# Sequence changes in a minibinder against RcsB

The target was the transcriptional regulatory protein RcsB from Burkholderiaceae.

Target sequence: MTQAPLSRALSVAIADDHPMIRLAIKDVLGPLRLQEVAMCQSGNELLEALERQRFDLVVTDFSMEREQGNDDGLRMIQRIRSRFPQMPIVVFTMLTNPGLLACIQAEGVGGIVGKAEDPEILRRICLDALSESGGTHLSEAIANRIASAGGRPGASTRLLSPKELEVVRMFASGDSLTKIAAGFHRSLATVAAQKRSAMLKLNIANNADLIAYARENGLA

Starting binder: SLTPAERVALRAFWYVMVRLFRKFGNSDNMTLEDLRAMARRIAREYGLTPEEFEILRRYVGEYWNH

Co-folded model of the target and the binder:
């Protein structure tokens, strides 16, 4: 125990709705000397695990099964950050939308890594998140994607707010505005205004084009 | 805990998924045969034993069915 700074066993929570991805993450993190690993298939299971014990690190998908009231997305991350502000979260995701990636970064997560990246990148980002407070550790691929949106003409005026992005994501996934409003504890009028604002910012005039935009940009 | 063969197969599964994600992105066009073909390609490239390859096939199937 006197050597804790050099070789300390870690407790990690891993959340992804695919069991094979959870096992793969655990294997990649093996060299970090894992003492305990919680395997969570949903945001609710992750939140429950965090209430039962302390973890040194969370590695989580962004989009997980939302049926039966399960949580995911920015709301899940915000809840974890609020309750456990000292615990690093590494988001491991297929998400490609630069605006939403920037929103995840703005939540102060420990890191963001793409699922299309080599396993060693996940391990490196997790190590960085564990050893360096402040800022979000990004893989090169994620950093480049965020930067490419900021480099486009009008990109800053086309960035949706976090609330607008979540409304678009849920709408493109098939939720009615009524269901979205209930899920976020907002009025229907507020959610409709957020959808309209998103469509105006995107220069999109109809629902079909909005859904196509969301799918093309990895929101759904 | 994982056996040595399971660890090899799981790392191979990661490379299957990385290559498929790069090829298909968010496309709905990926088929089970695409996964199986990539698993065979990765198994050959990385020299998996018959045991390791059988485990990899199981992991691919479990991923597809979930």
């Amino acid at each position: 125990m006197t050597q804790a700074p050099l070789s300390r066993a870690l407790s990690v929570a891993i959340a992804d709705d695919h069991p094979m991805i959870r096992l793969a993450i655990k294997d990649v993190l093996g060299p970090l000397r894992l003492q305990e690993v919680a395997m969570c298939q949903s945001g609710n299971e992750l939140l429950e695990a965090l209430e039962r014990q302390r973890f040194d690190l969370v590695v989580t998908d962004f989009s997980m099964e939302r049926e039966q009231g399960n949580d995911d997305g920015l709301r899940m991350i915000q809840r974890i950050r609020s309750r456990f502000p000292q615990m690093p979260i590494v988001v491991f995701t297929m998400l490609t939308n630069p605006g939403l990636l920037a929103c995840i970064q703005a939540e102060g997560v420990g890191g963001i890594v793409g699922k299309a990246e080599d396993p060693e990148i996940l391990r490196r980002i997790c190590l960085d998140a564990l050893s360096e407070s402040g800022g979000t550790h990004l893989s090169e691929a994620i950093a480049n994607r965020i930067a490419s949106a900021g480099g486009r003409p009008g990109a800053s005026t086309r960035l949706l707010s976090p609330k607008e992005l979540e409304v678009v994501r849920m709408f493109a996934s098939g939720d009615s505005l009524t269901k979205i409003a209930a899920g976020f504890h907002r009025s229907l009028a507020t959610v409709a205004a957020q959808k309209r604002s998103a469509m105006l910012k995107l220069n999109i005039a109809n629902n079909a084009d909005l859904i196509a935009y969301a799918r093309e940009n990895g929101l759904a | 805990s994982l056996t040595p063969a399971e660890r090899v197969a799981l790392r191979a599964f990661w490379y299957v998924m990385v290559r498929l994600f790069r090829k298909f992105g968010n496309s709905d066009n990926m088929t089970l045969e695409d996964l199986r073909a990539m698993a065979r390609r990765i198994a050959r490239e990385y020299g998996l034993t018959p045991e390791e390859f059988e485990i990899l096939r199981r992991y691919v199937g479990e991923y597809w069915n979930h």

All structures and binding effects here are model predictions, and experiments might show otherwise.

## 1. L2K/L10A/Y15Q

In the starting binder, Leu10 on helix 1 lay against target Leu23, Ala24 and Asp27. Tyr15 rested on target Pro119, and loop residue Leu2 grazed Asp27. Per the model, L2K/L10A/Y15Q probably impaired recognition of the target, so the start remained the working design.

Lys2 made no lasting contact, Ala10 fell short of Asp27, and Gln15 only brushed Pro119. Binder Arg7 also lost its salt bridge to Asp27. Thinner packing may have been responsible, though no change was tested alone.

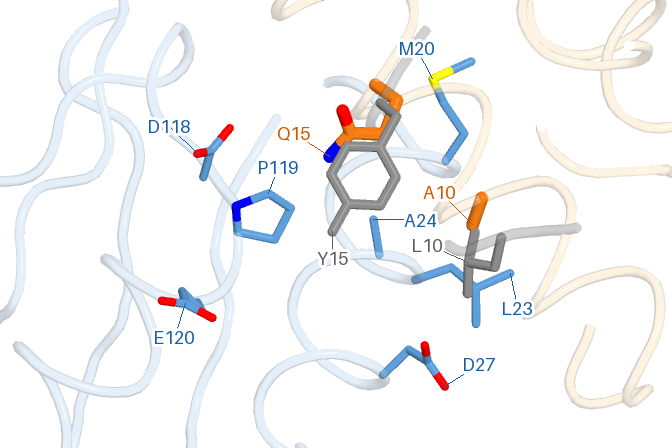
L10A and Y15Q near target Leu23, Ala24, Asp27 and Pro119, with old side chains gray, new ones orange and target residues blue. Dashes in these pictures mark polar contacts in a single prediction; the text follows the consensus of the predictions, so the two can differ.

## 2. N26D/Y59F

Binder loop residue Asn26 skimmed target Met94, while Tyr59 on helix 3 leaned on target Met20. Under N26D/Y59F, the predicted affinity moved upward, and this mutant became the working design.

Asp26 and Phe59 made the same contacts as their predecessors, leaving the gain unexplained.

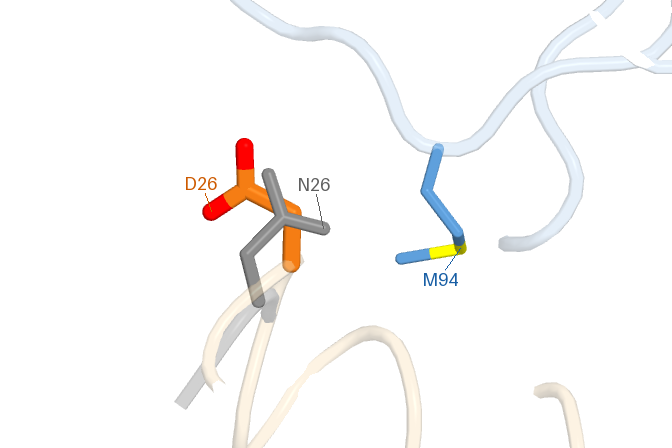
N26D beside target Met94, with the old binder laid onto the new pose.

## 3. L10K

Binder Leu10 covered target Leu23, Ala24 and Asp27. In the L10K mutant, predicted recognition was far poorer, and leucine stayed.

The binder could not be placed with confidence. Even with Asp27 nearby, a charged lysine probably suited this largely nonpolar patch badly.

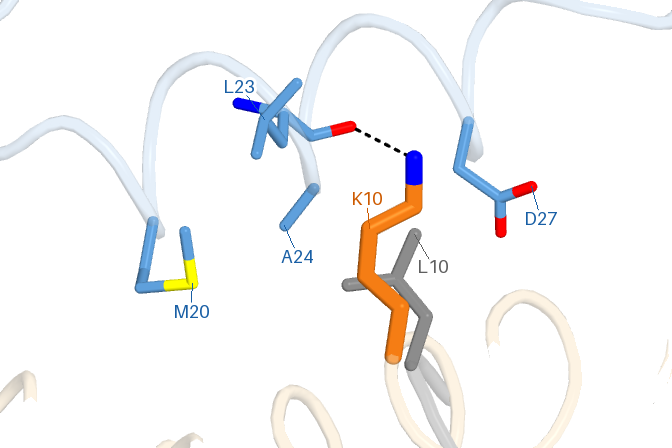
L10K with target Met20, Leu23, Ala24 and Asp27.

## 4. F13W/F21Q/F59A

Binder Phe13 touched target Met20 and Ile21, Phe59 shared Met20, and Phe21 met target Met94, Lys115 and Ala116. Per the model, F13W/F21Q/F59A probably impaired recognition severely, and the changes were dropped.

No reliable complex emerged. Removing two aromatic rings and enlarging another may have spoiled the hydrophobic fit, but their effects could not be separated.

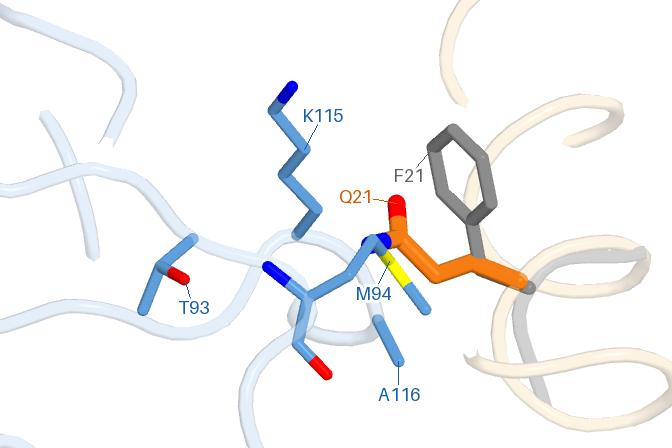
F21Q near target Met94, Lys115 and Ala116, with the mutant laid onto the earlier design's pose.

## 5. W14D

Binder Trp14 on helix 1 sat among target Ala24, Ile25, Val28, Phe92, Pro119 and Leu122, and hydrogen-bonded to the Glu117 backbone. Under W14D, the computed affinity moved sharply downward, so tryptophan was retained.

The binder adopted a different pose, with Asp14 forming a salt bridge to target Arg196. A small, charged side chain presumably could neither fill the hydrophobic pocket nor tolerate burial there.

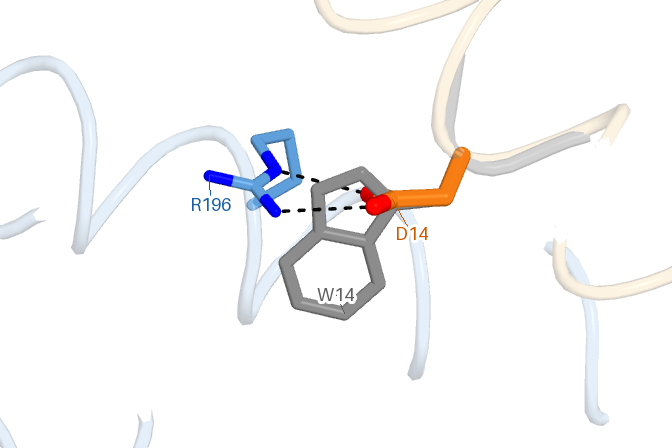
W14D and target Arg196, with the old binder laid onto the new pose.

## 6. V18H/E62L/Y63M

Binder Val18 on helix 1 touched target Ala116. On helix 3, Glu62 and Tyr63 both met target Met20, and Tyr63 also reached target His18 and Ile21. In the V18H/E62L/Y63M mutant, modelled recognition was much poorer, and the working design stood.

The model found no dependable binding position. Crowding at Ala116 and loss of the tyrosine ring were both plausible causes.

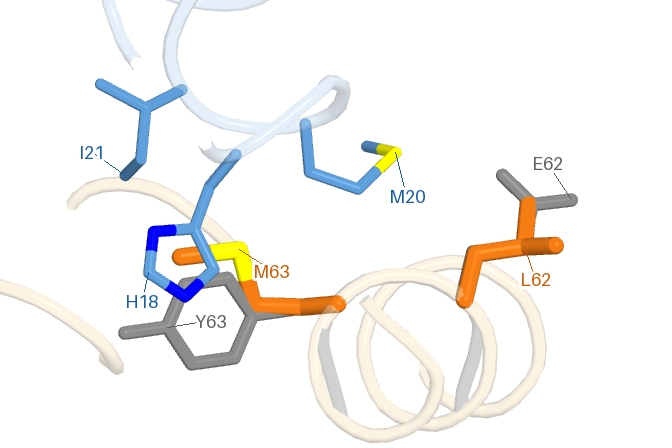
Y63M and E62L near target His18, Met20 and Ile21, with the mutant laid onto the earlier design's pose.

## 7. D26E/M30F/H66N

In the binder's loops, Asp26 grazed target Met94 and Met30 had no stable contact. His66 lay against target His18 and Pro19 and hydrogen-bonded to target Arg66 and the Asp17 backbone. Per the model, D26E/M30F/H66N probably enhanced recognition, and all three changes were carried forward.

Glu26 reached target Leu95 and Thr96, hydrogen-bonding to the threonine's backbone and side chain. Asn66 kept both hydrogen bonds but left His18, and Phe30 found no steady partner on the target. Glutamate's extra methylene may have supplied useful reach, although that change was not isolated.

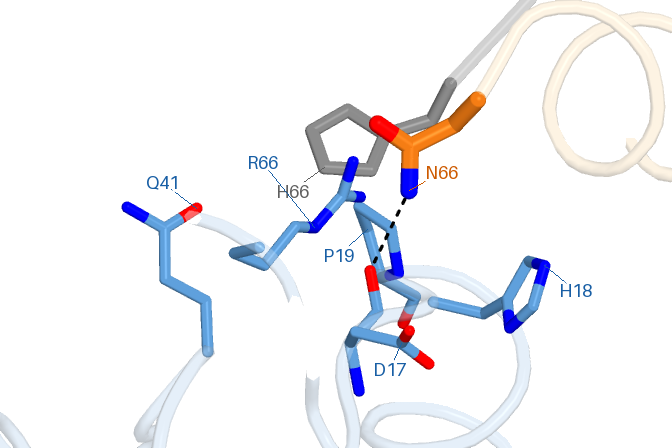
H66N with target Asp17, His18, Pro19 and Arg66.

## 8. R7L/L10I/F59G

Binder Arg7 now only brushed target Asp27. Leu10 lay on target Leu23, Ala24 and Asp27, and Phe59 on target Met20. Under R7L/L10I/F59G, the predicted affinity fell steeply, and the mutant was set aside.

The pose shifted: Leu7 still skimmed Asp27, while Ile10 traded it for Met20. Gly59 hardly reached Met20, and binder Glu62 and Tyr63 lost it. Glycine, which lacks a side chain and tends to destabilize helices, may have loosened helix 3.

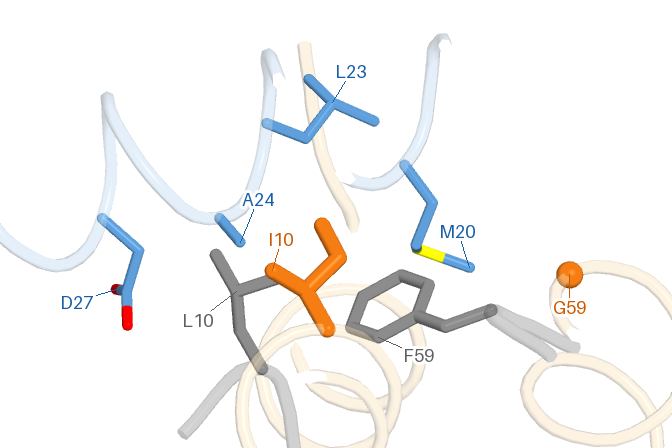
L10I and F59G with target Met20, Leu23, Ala24 and Asp27.

## 9. L10I/E26G/Y46A

Binder Leu10 contacted target Leu23, Ala24 and Asp27, Glu26 held target Leu95 and Thr96, and Tyr46 on helix 2 had no consistent target contact. In the L10I/E26G/Y46A mutant, predicted recognition was poorer, so none of the changes was kept.

Ile10 preserved leucine's contacts, but Gly26 merely grazed target Met94. Losing the Thr96 hydrogen bonds was a likely cost, though the other changes could have contributed.

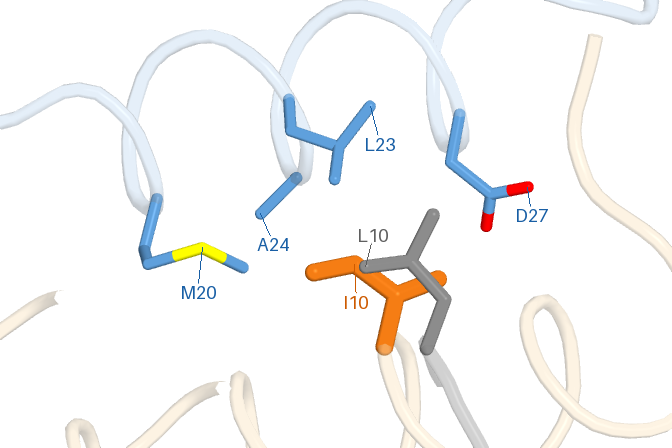
L10I with target Met20, Leu23, Ala24 and Asp27.

## 10. L10H

Histidine replaced binder Leu10, which rested on target Leu23, Ala24 and Asp27. Per the model, L10H probably impaired recognition greatly, and it was discarded.

As with lysine, the binder's placement became uncertain, suggesting that this patch preferred a nonpolar side chain.

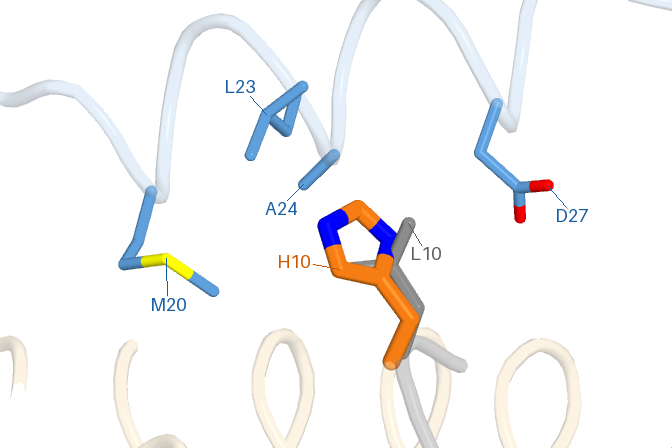
L10H with target Met20, Leu23, Ala24 and Asp27.

## 11. W14D

W14D was repeated on the newer working design, where Trp14 still filled the pocket around target Ile25, Phe92 and Leu122. Under this change, the computed affinity again moved far downward, and Trp14 stayed.

This time no credible pose appeared, consistent with tryptophan serving as an anchor.

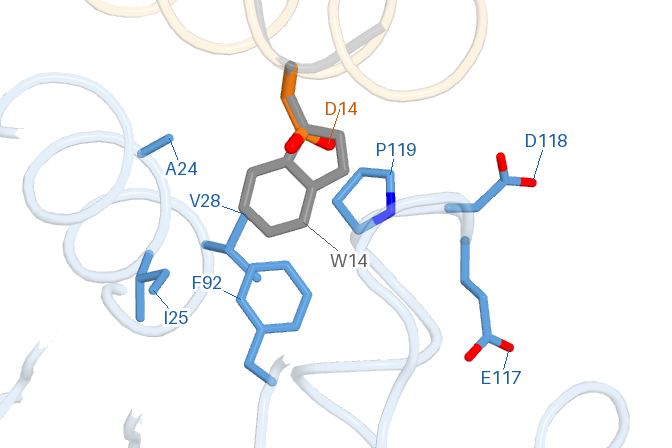
W14D near target Ile25, Val28, Phe92 and Pro119, with the mutant laid onto the earlier design's pose.

## 12. F59I/N66Y

Binder Phe59 touched target Met20, while Asn66 met target Pro19 and hydrogen-bonded to target Arg66 and the Asp17 backbone. In the F59I/N66Y mutant, modelled recognition was far poorer, leaving the working design unchanged.

Ile59 still reached Met20, but binder Glu62 no longer did. Tyr66 lay against target His18, Pro19 and Arg66 without either hydrogen bond. Its bulk may have been a poor trade for those bonds, with thinner cover of Met20 possibly adding to the loss.

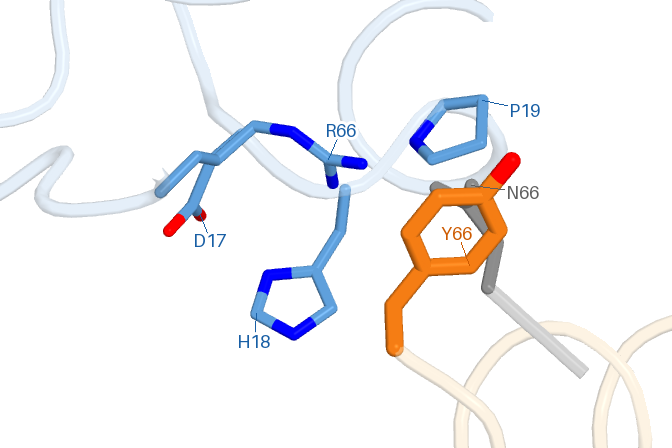
N66Y with target Asp17, His18, Pro19 and Arg66.

## 13. F13D/F21I/E26D

Binder Phe13 rested on target Met20, Phe21 on target Met94, Lys115 and Ala116, and Glu26 on target Leu95 and Thr96. Per the model, F13D/F21I/E26D probably impaired recognition badly, and it was not adopted.

There was no trustworthy pose to inspect. A charge beside Met20, the missing rings or the shorter acid at position 26 could each have mattered.

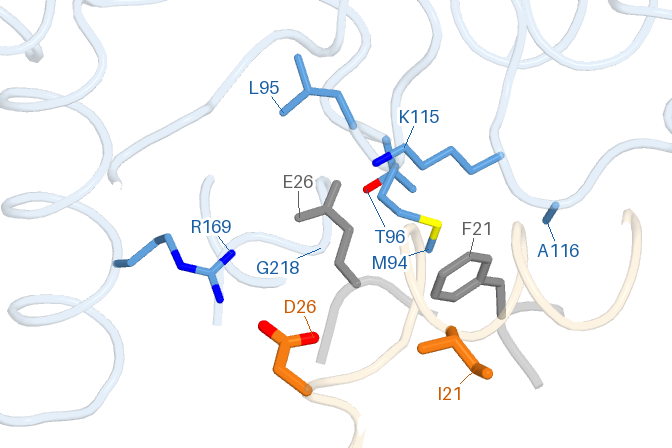
E26D and F21I near target Met94, Leu95, Thr96, Lys115 and Ala116, with the mutant laid onto the earlier design's pose.

## 14. L2Q/R22P

Binder Leu2 skimmed target Asp27. Arg22 on helix 1 formed a salt bridge with target Asp118 and a hydrogen bond to the Ala116 backbone. Under L2Q/R22P, the predicted affinity dropped sharply, and both changes were rejected.

Gln2 made only glancing contacts, and Pro22 touched Ala116 with neither polar interaction. That loss, perhaps with proline distorting the helix, seemed the likelier cause.

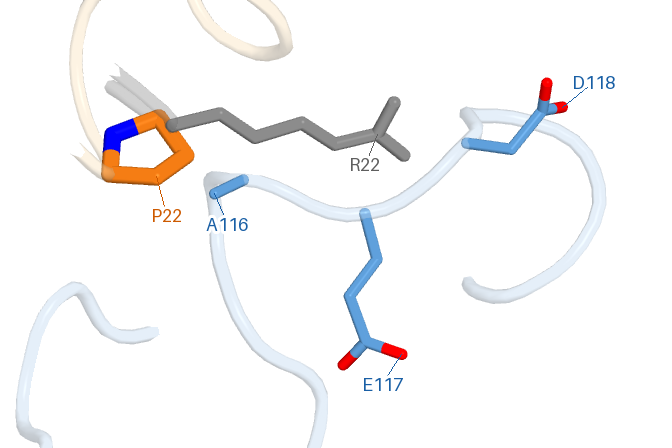
R22P with target Ala116, Glu117 and Asp118.

## 15. V18S

Binder Val18 sat against target Ala116. In the V18S mutant, predicted recognition was far better, and it became the working design.

Ser18 kept that contact, while binder Trp14 gained target Asp118 and binder Asp28 gained target Met94. The smaller side chain may have let its neighbours settle closer, though these modest additions did not fully explain so large a gain.

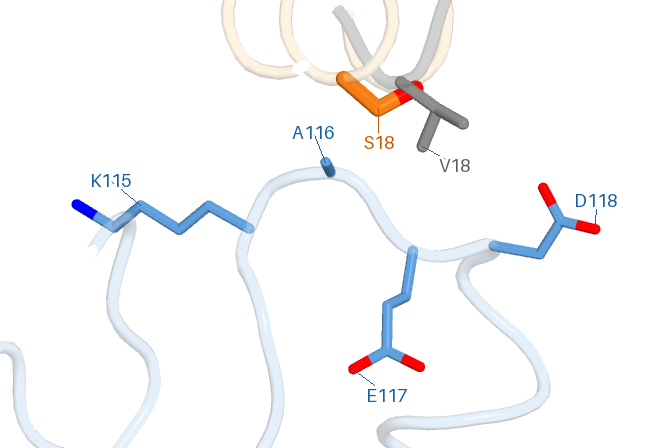
V18S with target Lys115, Ala116, Glu117 and Asp118.

## Final design and target preferences

The best design was mutant 15, which carried V18S/N26E/M30F/Y59F/H66N and was predicted to bind far better than the start.

Final binder: SLTPAERVALRAFWYVMSRLFRKFGESDNFTLEDLRAMARRIAREYGLTPEEFEILRRFVGEYWNN

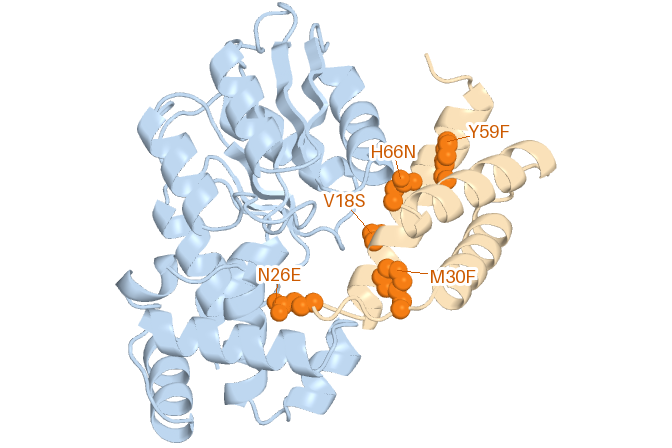
The final complex, with the target pale blue, the binder pale orange and side chains that differ from the start as orange spheres.

On binder helix 1, the predictions favored tryptophan at 14 in the hydrophobic pocket, leucine at 10 against target Leu23 and Ala24, and a small serine at 18 facing target Ala116. Single changes supported all three.

Combined changes gave less direct support to aromatic rings at binder positions 13, 59 and 63 around target Met20, and at 21 beside target Met94. They also favored polar partners: binder Arg22 for the target's Ala116 backbone, Glu26 for target Thr96, and Asn66 near target Arg66. The predictions argued against charged or polar replacements at 10 and 14 and, more tentatively, against stripping interface rings or putting glycine or proline into the contacting helices.